Substitutions in a nanobody directed at a ribonuclease P protein

The target is the protein component of ribonuclease P from Lentisphaerota, or possibly one domain of it. The site combines a helical face with neighbouring strands and a loop, and presents charged, polar and hydrophobic side chains.

Target sequence: MGRDPVQFGKATLKKEEKLCLHSEFDYVRCSGREFPGRLMLMVVAESPNPSGGIPRFGVICSRRFSGKAVIRNRARRLIKESFRLIKNNIRPCNVLFITRKALLGKKLLDVQKEMMYLLAKANFWIKND

Starting nanobody, 119 residues: QVQLQESGGGLVQAGGSLRLSCAASGITISDYAVAWYRQTPGKQRERIAIITTEGRINYVDSVKGRFTISRDDAKNTMYLQMNSLIPEDTAVYYCNLGSFSEDDEDSFWGRGTQVTVSS

This is the structural model for those sequences.
């Protein structure tokens, strides 16, 4: 019961909420601050276009995490779903999540909890009162 | 086989300058962001400077105005000019080539070079 993932508001994920261009990844790499976690490394930058006003994310899941595509795709899906469920409590930003080996075998709640912790540590988490 | 070979480290008096160089072989640096990291004993390696393929540059606050990163893609070499050195700059310095993409991250590291700043 208290172990289920938490959904904050409307959780439909839109295409514009995903980073996909090389230049977008390079921007976050260059301008972002790194927040290492056990399951993932988070790199977060202020939005380069403040008129956008939404949190945008990308996932990096390389062969160093796993050589098996099925396992990599599951990890990407866990990160995407965690972001989708919490995005309404994230201030506008561009953020990258790089998977680490400890994420293997973890579940959505595990990933969501760490993602929320890292975003709060970076001052991008919006607390509901 | 990719190799990054660093040079220019050593011992220097406070207030002095050093220029670190990093020559790449087995890879063309023009496709990568160039970064310099440093590490002191007992601490995590930190990125202090980066220059992207598009020329965007960023520094951590502790080195802004004193250090200058550059790249010479024609010579396949990257540099870190370090001026006004202080004892707190004492560390092992690493060059790094990196590229982020949705499906991959490429990362190549030099062996590191010691910089020691005496008071």
């Amino acid at each position: 019961m208290g172990r289920d993932p938490v959904q904050f508001g409307k959780a439909t994920l839109k295409k514009e909420e995903k980073l996909c261009l090389h230049s977008e990844f390079d921007y976050v790499r260059c301008s972002g601050r790194e927040f290492p976690g056990r399951l993932m490394l988070m790199v977060v930058a202020e939005s380069p276009n403040p008129s956008g006003g939404i949190p945008r994310f990308g996932v990096i899941c390389s062969r160093r995490f796993s050589g098996k595509a099925v396992i990599r795709n599951r990890a990407r899906r866990l990160i995407k779903e965690s972001f989708r469920l919490i995005k309404n409590n994230i201030r506008p930003c561009n953020v990258l999540f790089i998977t680490r080996k400890a994420l293997l075998g973890k579940k959505l709640l595990d990933v969501q909890k760490e993602m929320m912790y890292l975003l709060a540590k970076a001052n991008f988490w919006i607390k509901n009162d | 086989q990719v190799q990054l070979q660093e040079s220019g480290g050593g011992l220097v008096q406070a207030g002095g300058s050093l220029r670190l160089s990093c020559a790449a072989s087995g890879i063309t640096i023009s496709d990568y962001a160039v970064a310099w990291y440093r590490q002191t004993p007992g601490k995590q390696r930190e990125r202090i400077a980066i220059i992207t393929t598009e020329g965007r540059i960023n520094y951590v606050d502790s080195v802004k105005g004193r250090f200058t990163i550059s790249r010479d893609d024609a010579k396949n070499t990257m540099y870190l000019q370090m001026n006004s050195l202080i004892p707190e700059d004492t560390a092992v310095y690493y060059c790094n080539l990196g590229s982020f993409s949705e499906d991959d991250e490429d990362s190549f590291w030099g062996r590191g070079t010691q910089v020691t700043v005496s008071s």

Every structure and binding outcome here is a computational prediction, not a measurement. Numbering runs sequentially along each chain rather than following an antibody scheme. Substitutions are always in the binder, and each candidate is built from and compared with the current lead, initially the starting nanobody.

The first candidate is E105Y in CDR3, where the glutamate makes a salt bridge and a backbone hydrogen bond to target R64. The substitution is predicted to be tolerated, and the lead is unchanged. The tyrosine lies against target I60 and I98, so new hydrophobic contact probably offsets the lost polar bonds.

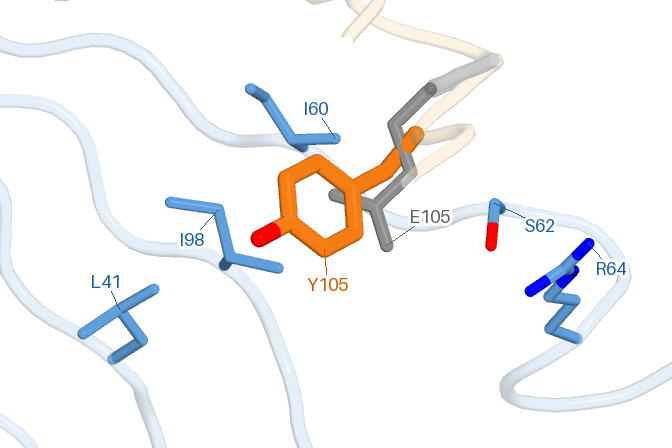
E105Y near target I60, R64 and I98, with the old side chain gray, the new one orange and target residues blue. Dashes in these pictures mark polar contacts in a single prediction; the text follows the consensus of the predictions, so the two can differ.

E102P replaces a CDR3 glutamate that pairs with target K18. It scores level with the current lead and is not kept. Proline rests on target F25, apparently an even exchange for the salt bridge.

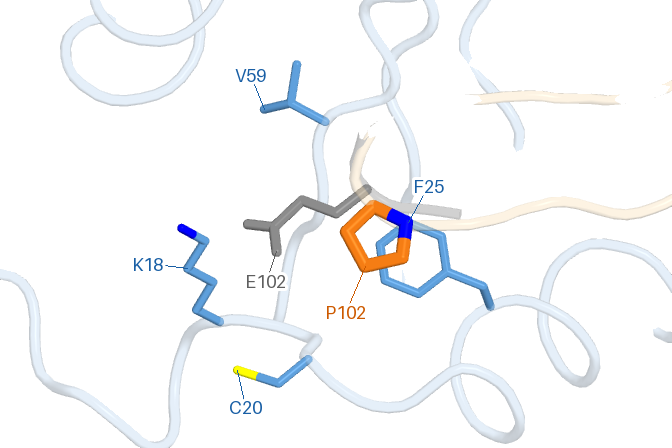
E102P near target K18 and F25.

E102P+E105Y removes both glutamates, the partners of target K18 and R64. This candidate scores above the current lead and replaces it. Both new hydrophobic contacts recur, and binder P102 adds a backbone-to-backbone hydrogen bond with target C61. Neither substitution helps alone, so the two may cooperate to seat the loop against the target strand.

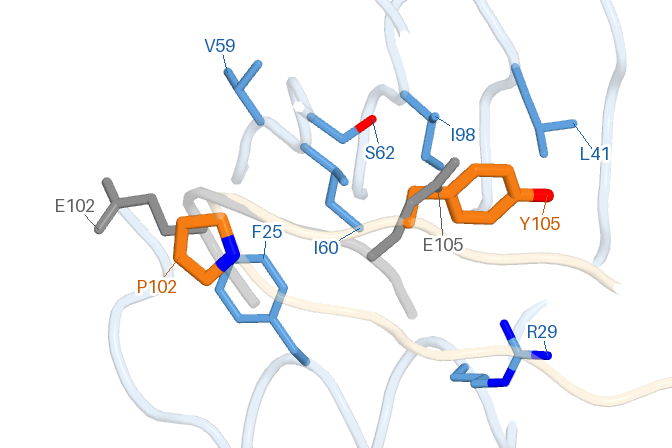
E102P+E105Y with target F25, I60 and I98.

In E54K+F100Q, the CDR2 glutamate hydrogen-bonds to target H22 and sits near the like-charged D26, while the CDR3 phenylalanine contacts target R29, V43, I60, L96 and I98. Predicted affinity falls sharply. The model cannot place this binder reliably. A polar amide may suit the hydrophobic patch poorly, but its effect cannot be separated from that of the lysine.

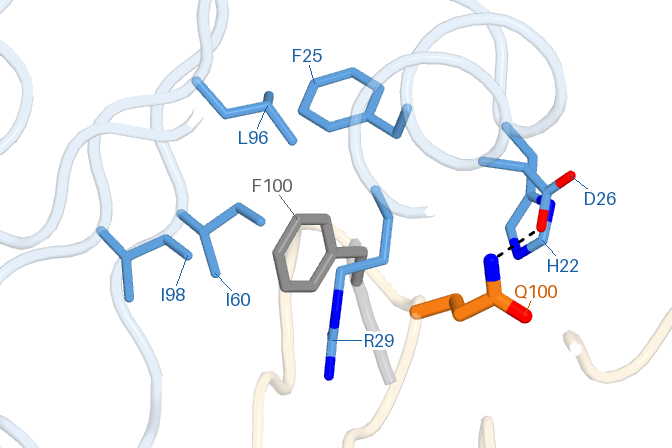
F100Q with target R29, I60, L96 and I98.

G98N+F100M+S107N changes three CDR3 positions. The glycine only grazes target R29, the phenylalanine covers the hydrophobic patch, and the serine has no lasting contact. The set is predicted to be advantageous and becomes the current lead. Binder N98 hydrogen-bonds to target R29, binder M100 keeps contact with target R29 and I60, and binder N107 remains free. An amide acceptor for the arginine is a plausible gain, though no substitution is isolated.

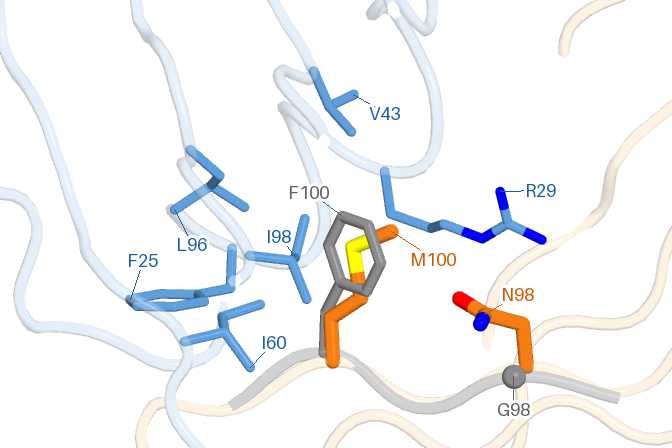
G98N+F100M with target F25, R29 and I60.

Y105I replaces the tyrosine that lies on target I98 and now bonds through its backbone to target R64. By the model, this candidate is far less likely to bind. No dependable pose emerges. Hydrophobicity alone seems insufficient here, and a short, beta-branched side chain may lack the ring's reach or disturb the loop.

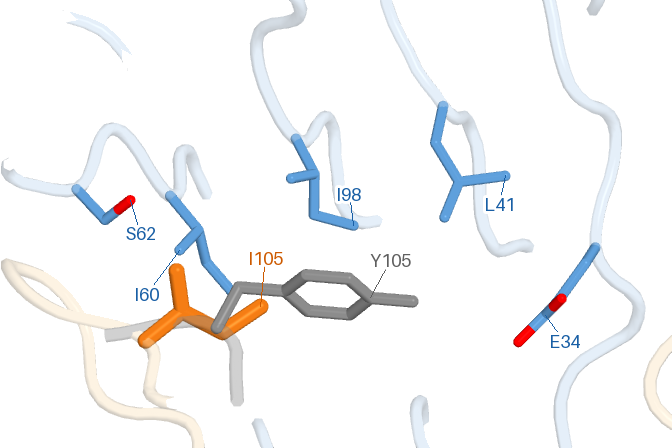
Y105I with target L41, I60 and I98.

A33S alters a CDR1 alanine that rests against target R29. Predicted affinity rises, and the substitution is carried forward. The serine only brushes that arginine, so the contacts do not explain the gain. A small polar group may simply suit the charged surroundings.

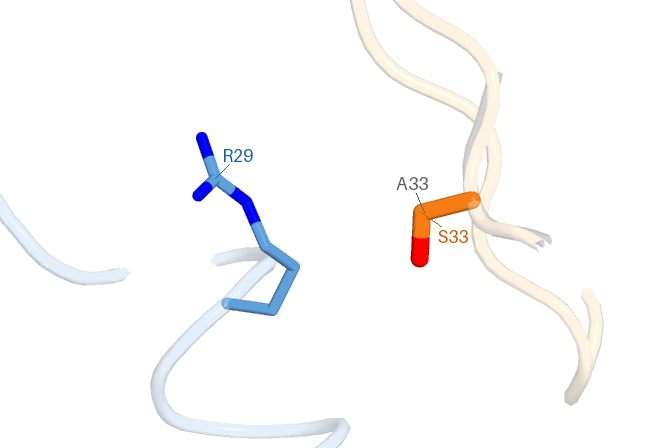
A33S beside target R29.

R56M+N58S+P102E spans CDR2 and CDR3. The arginine forms a salt bridge with target D26, bonds to the backbone of target S23 and leans on target Y27 and C30. The asparagine bonds to the backbone of target C30, and the proline meets target F25 and C61. The candidate scores far below the current lead. Methionine retains only the C30 contact, and binder T52 also loses target D26. The other two positions keep their contacts, which points to the loss of bonds around D26, although removing proline's rigidity may contribute.

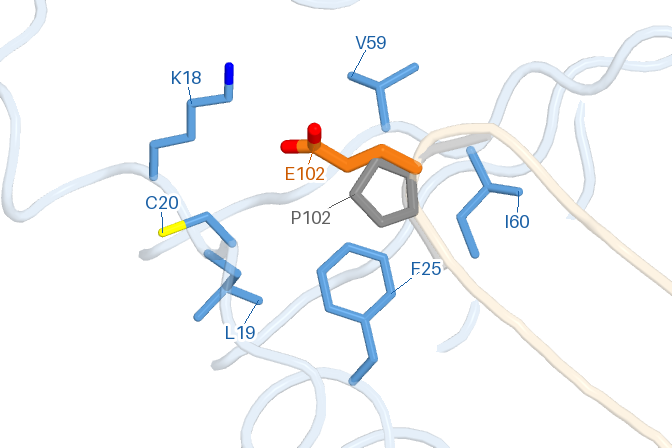
P102E with target K18, F25 and I60.

In D103N+D104W+N107A, all in CDR3, the first aspartate pairs with target R76, the second skims target I60 and S62, and the asparagine lightly touches target R64. The combination is predicted to be severely damaging. The salt bridge becomes a hydrogen bond, while the other positions stay peripheral. So small a change hardly explains the drop. Losing two negative charges near a basic surface, or adding a largely unburied tryptophan, could matter.

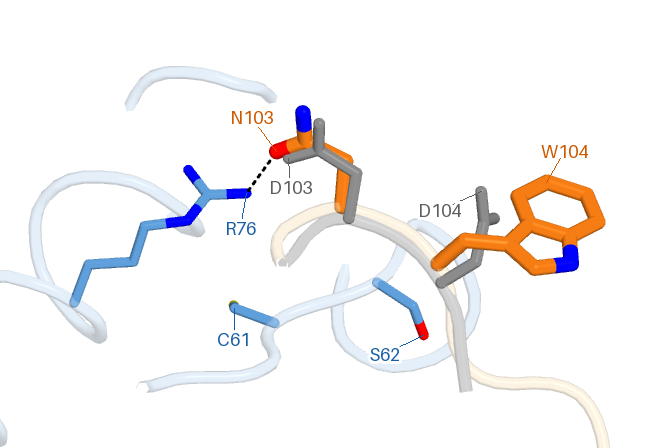
D103N+D104W near target C61, S62 and R76.

S99L changes a CDR3 serine with no persistent target contact. Predicted affinity holds about steady, and the lead stays. Leucine finds no partner either, suggesting that this side chain lies outside the interface.

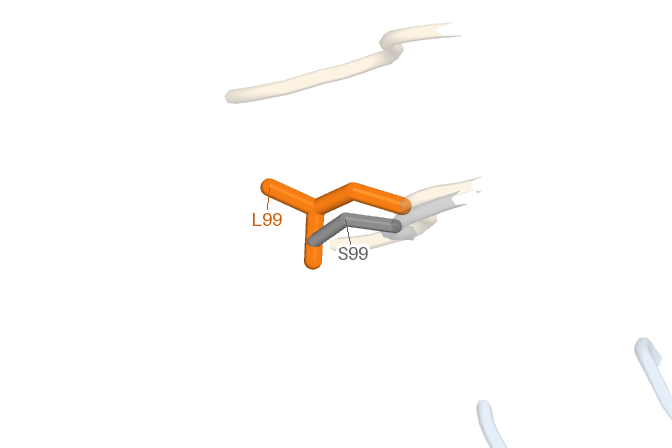
S99L, with no target residue close enough to draw.

S33W+Y105L replaces the serine beside target R29 and the tyrosine that engages target R64 and I98. It scores below the current lead. The pose shifts, with tryptophan against target D26, R29 and C30 and leucine against target I60 and S62. New framework contacts form, but binder I50 loses target R29 and binder T52 loses its bond to target D26. The bulky ring may displace CDR2, though the leucine could share responsibility.

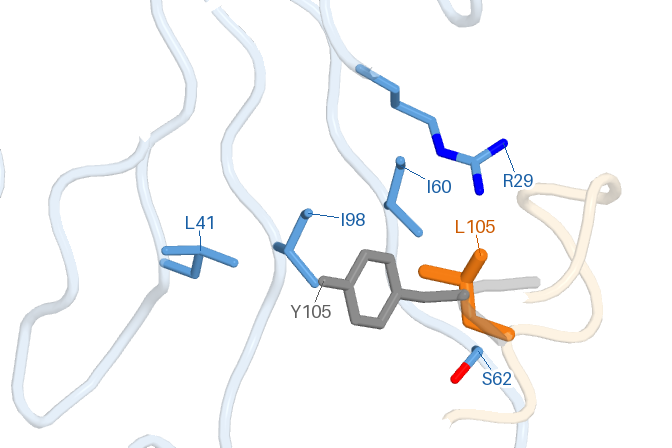
Y105L with target I60, S62 and I98.

M100F+P102E+Y105E restores three starting residues. The methionine contacts target R29 and I60, the proline target F25 and C61, and the tyrosine target R64 and I98. Predicted affinity falls steeply, and the binder's placement becomes uncertain. The drop is consistent with losing the proline and tyrosine pair, although phenylalanine may also fit the altered loop less well.

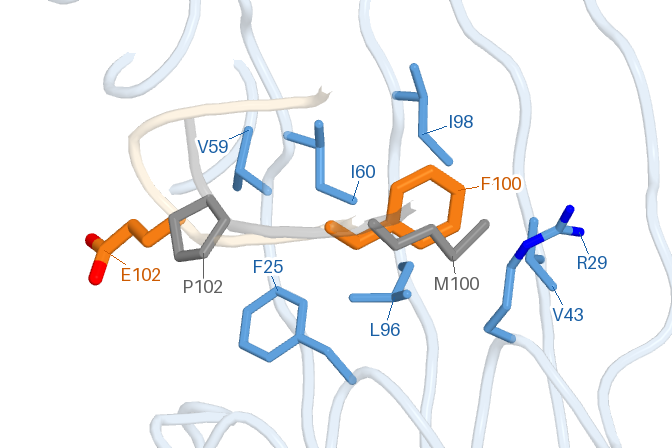
M100F+P102E with target F25, R29 and I60.

S33G+D103T+D104G replaces the serine near target R29, the aspartate paired with target R76 and the aspartate skimming target I60 and S62. The set is predicted to be tolerated, without displacing the lead. The salt bridge disappears and binder E54 loses target H22, but binder Y105 gains hydrogen bonds to target R29 and E34. These may compensate, so the R76 pairing appears dispensable in this setting.

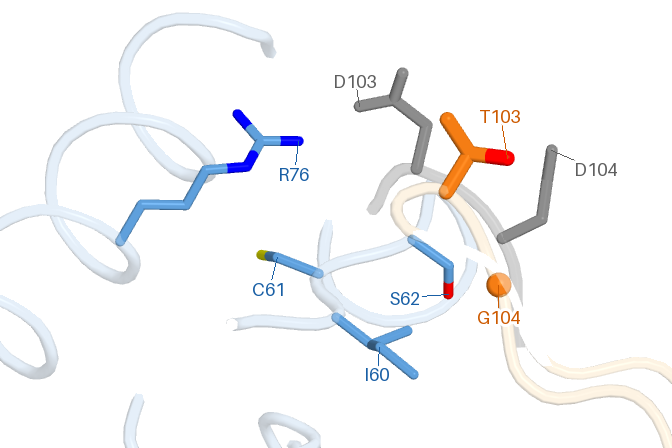
D103T+D104G near target I60, S62 and R76.

S33F alone changes the serine at the edge of target R29. The model finds this candidate much less likely to bind. The ring presses on target D26 and R29, and again binder I50 and T52 lose their respective links to target R29 and D26. Bulk here probably disrupts the fit of CDR2 on the helix, though the contacts do not explain why the candidate with tryptophan suffers less.

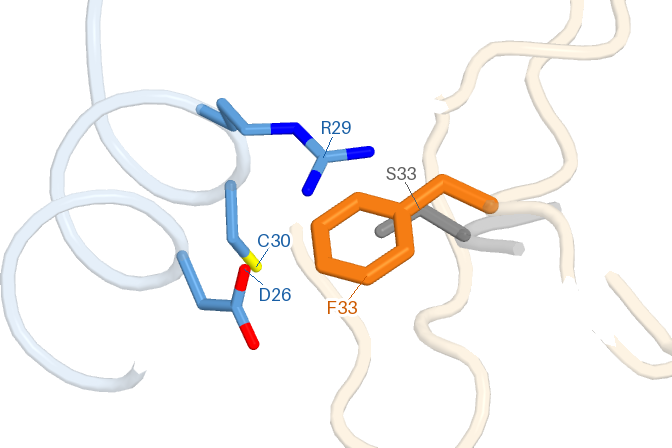
S33F with target D26, R29 and C30.

R56H+S101N replaces the CDR2 arginine that spans target S23, D26, Y27 and C30, and a CDR3 serine in faint contact with target F25 and I60. It scores far below the current lead. Histidine makes only a hydrogen bond to target D26, and the asparagine stays marginal. As with methionine, losing arginine's reach and charge is the likely cause, though neither replacement is tested alone.

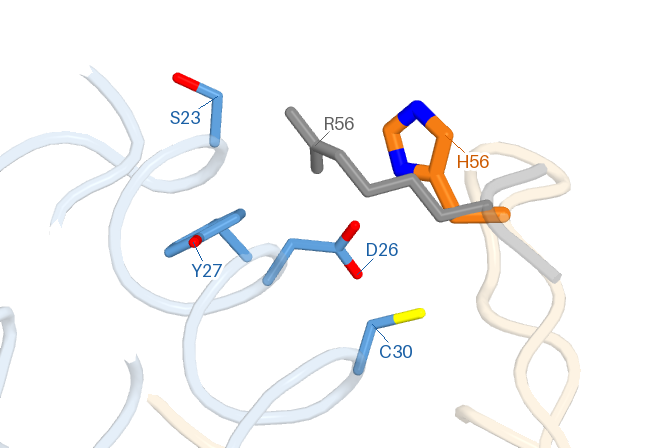
R56H with target S23, D26, Y27 and C30.

The best design overall carries A33S+G98N+F100M+E102P+E105Y+S107N. It scores far above the starting nanobody, and its interface is predicted with moderate confidence.

Final sequence: QVQLQESGGGLVQAGGSLRLSCAASGITISDYSVAWYRQTPGKQRERIAIITTEGRINYVDSVKGRFTISRDDAKNTMYLQMNSLIPEDTAVYYCNLNSMSPDDYDNFWGRGTQVTVSS

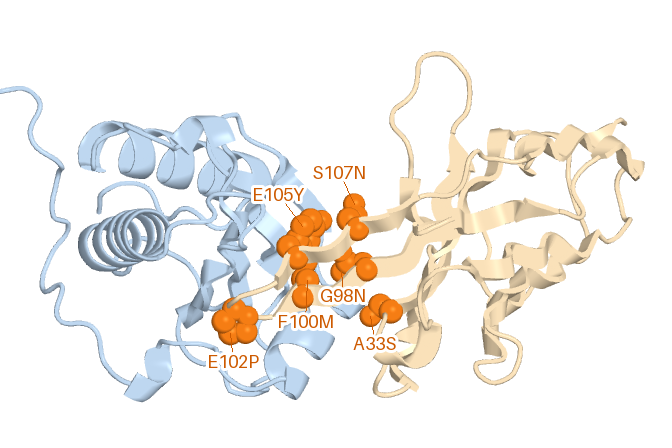
The final complex, with the target pale blue, the binder pale orange and side chains that differ from the start as orange spheres.

Against the target helix, the predictions favor a polar network around D26 and R29. Binder R56 supplies a long, positive side chain for target D26, supported by the hydroxyls of binder T52 and T53. Binder N98 and Y37 hydrogen-bond to target R29, while binder R47 and N58 bond to the helix backbone. Binder position 33 does best with a small residue, with serine preferred to alanine.

Against the target's F25, I60 and I98, the predictions favor a hydrophobic residue such as methionine at binder position 100, and proline at 102 together with tyrosine at 105, whose backbones bond to target C61 and R64. They argue against aromatic bulk at binder position 33 and isoleucine at 105. Less directly, since these changes come only in combinations, they also disfavor replacing binder R56, placing a polar residue at 100, and putting tryptophan at 104 while removing the loop's negative charges at 103 and 104.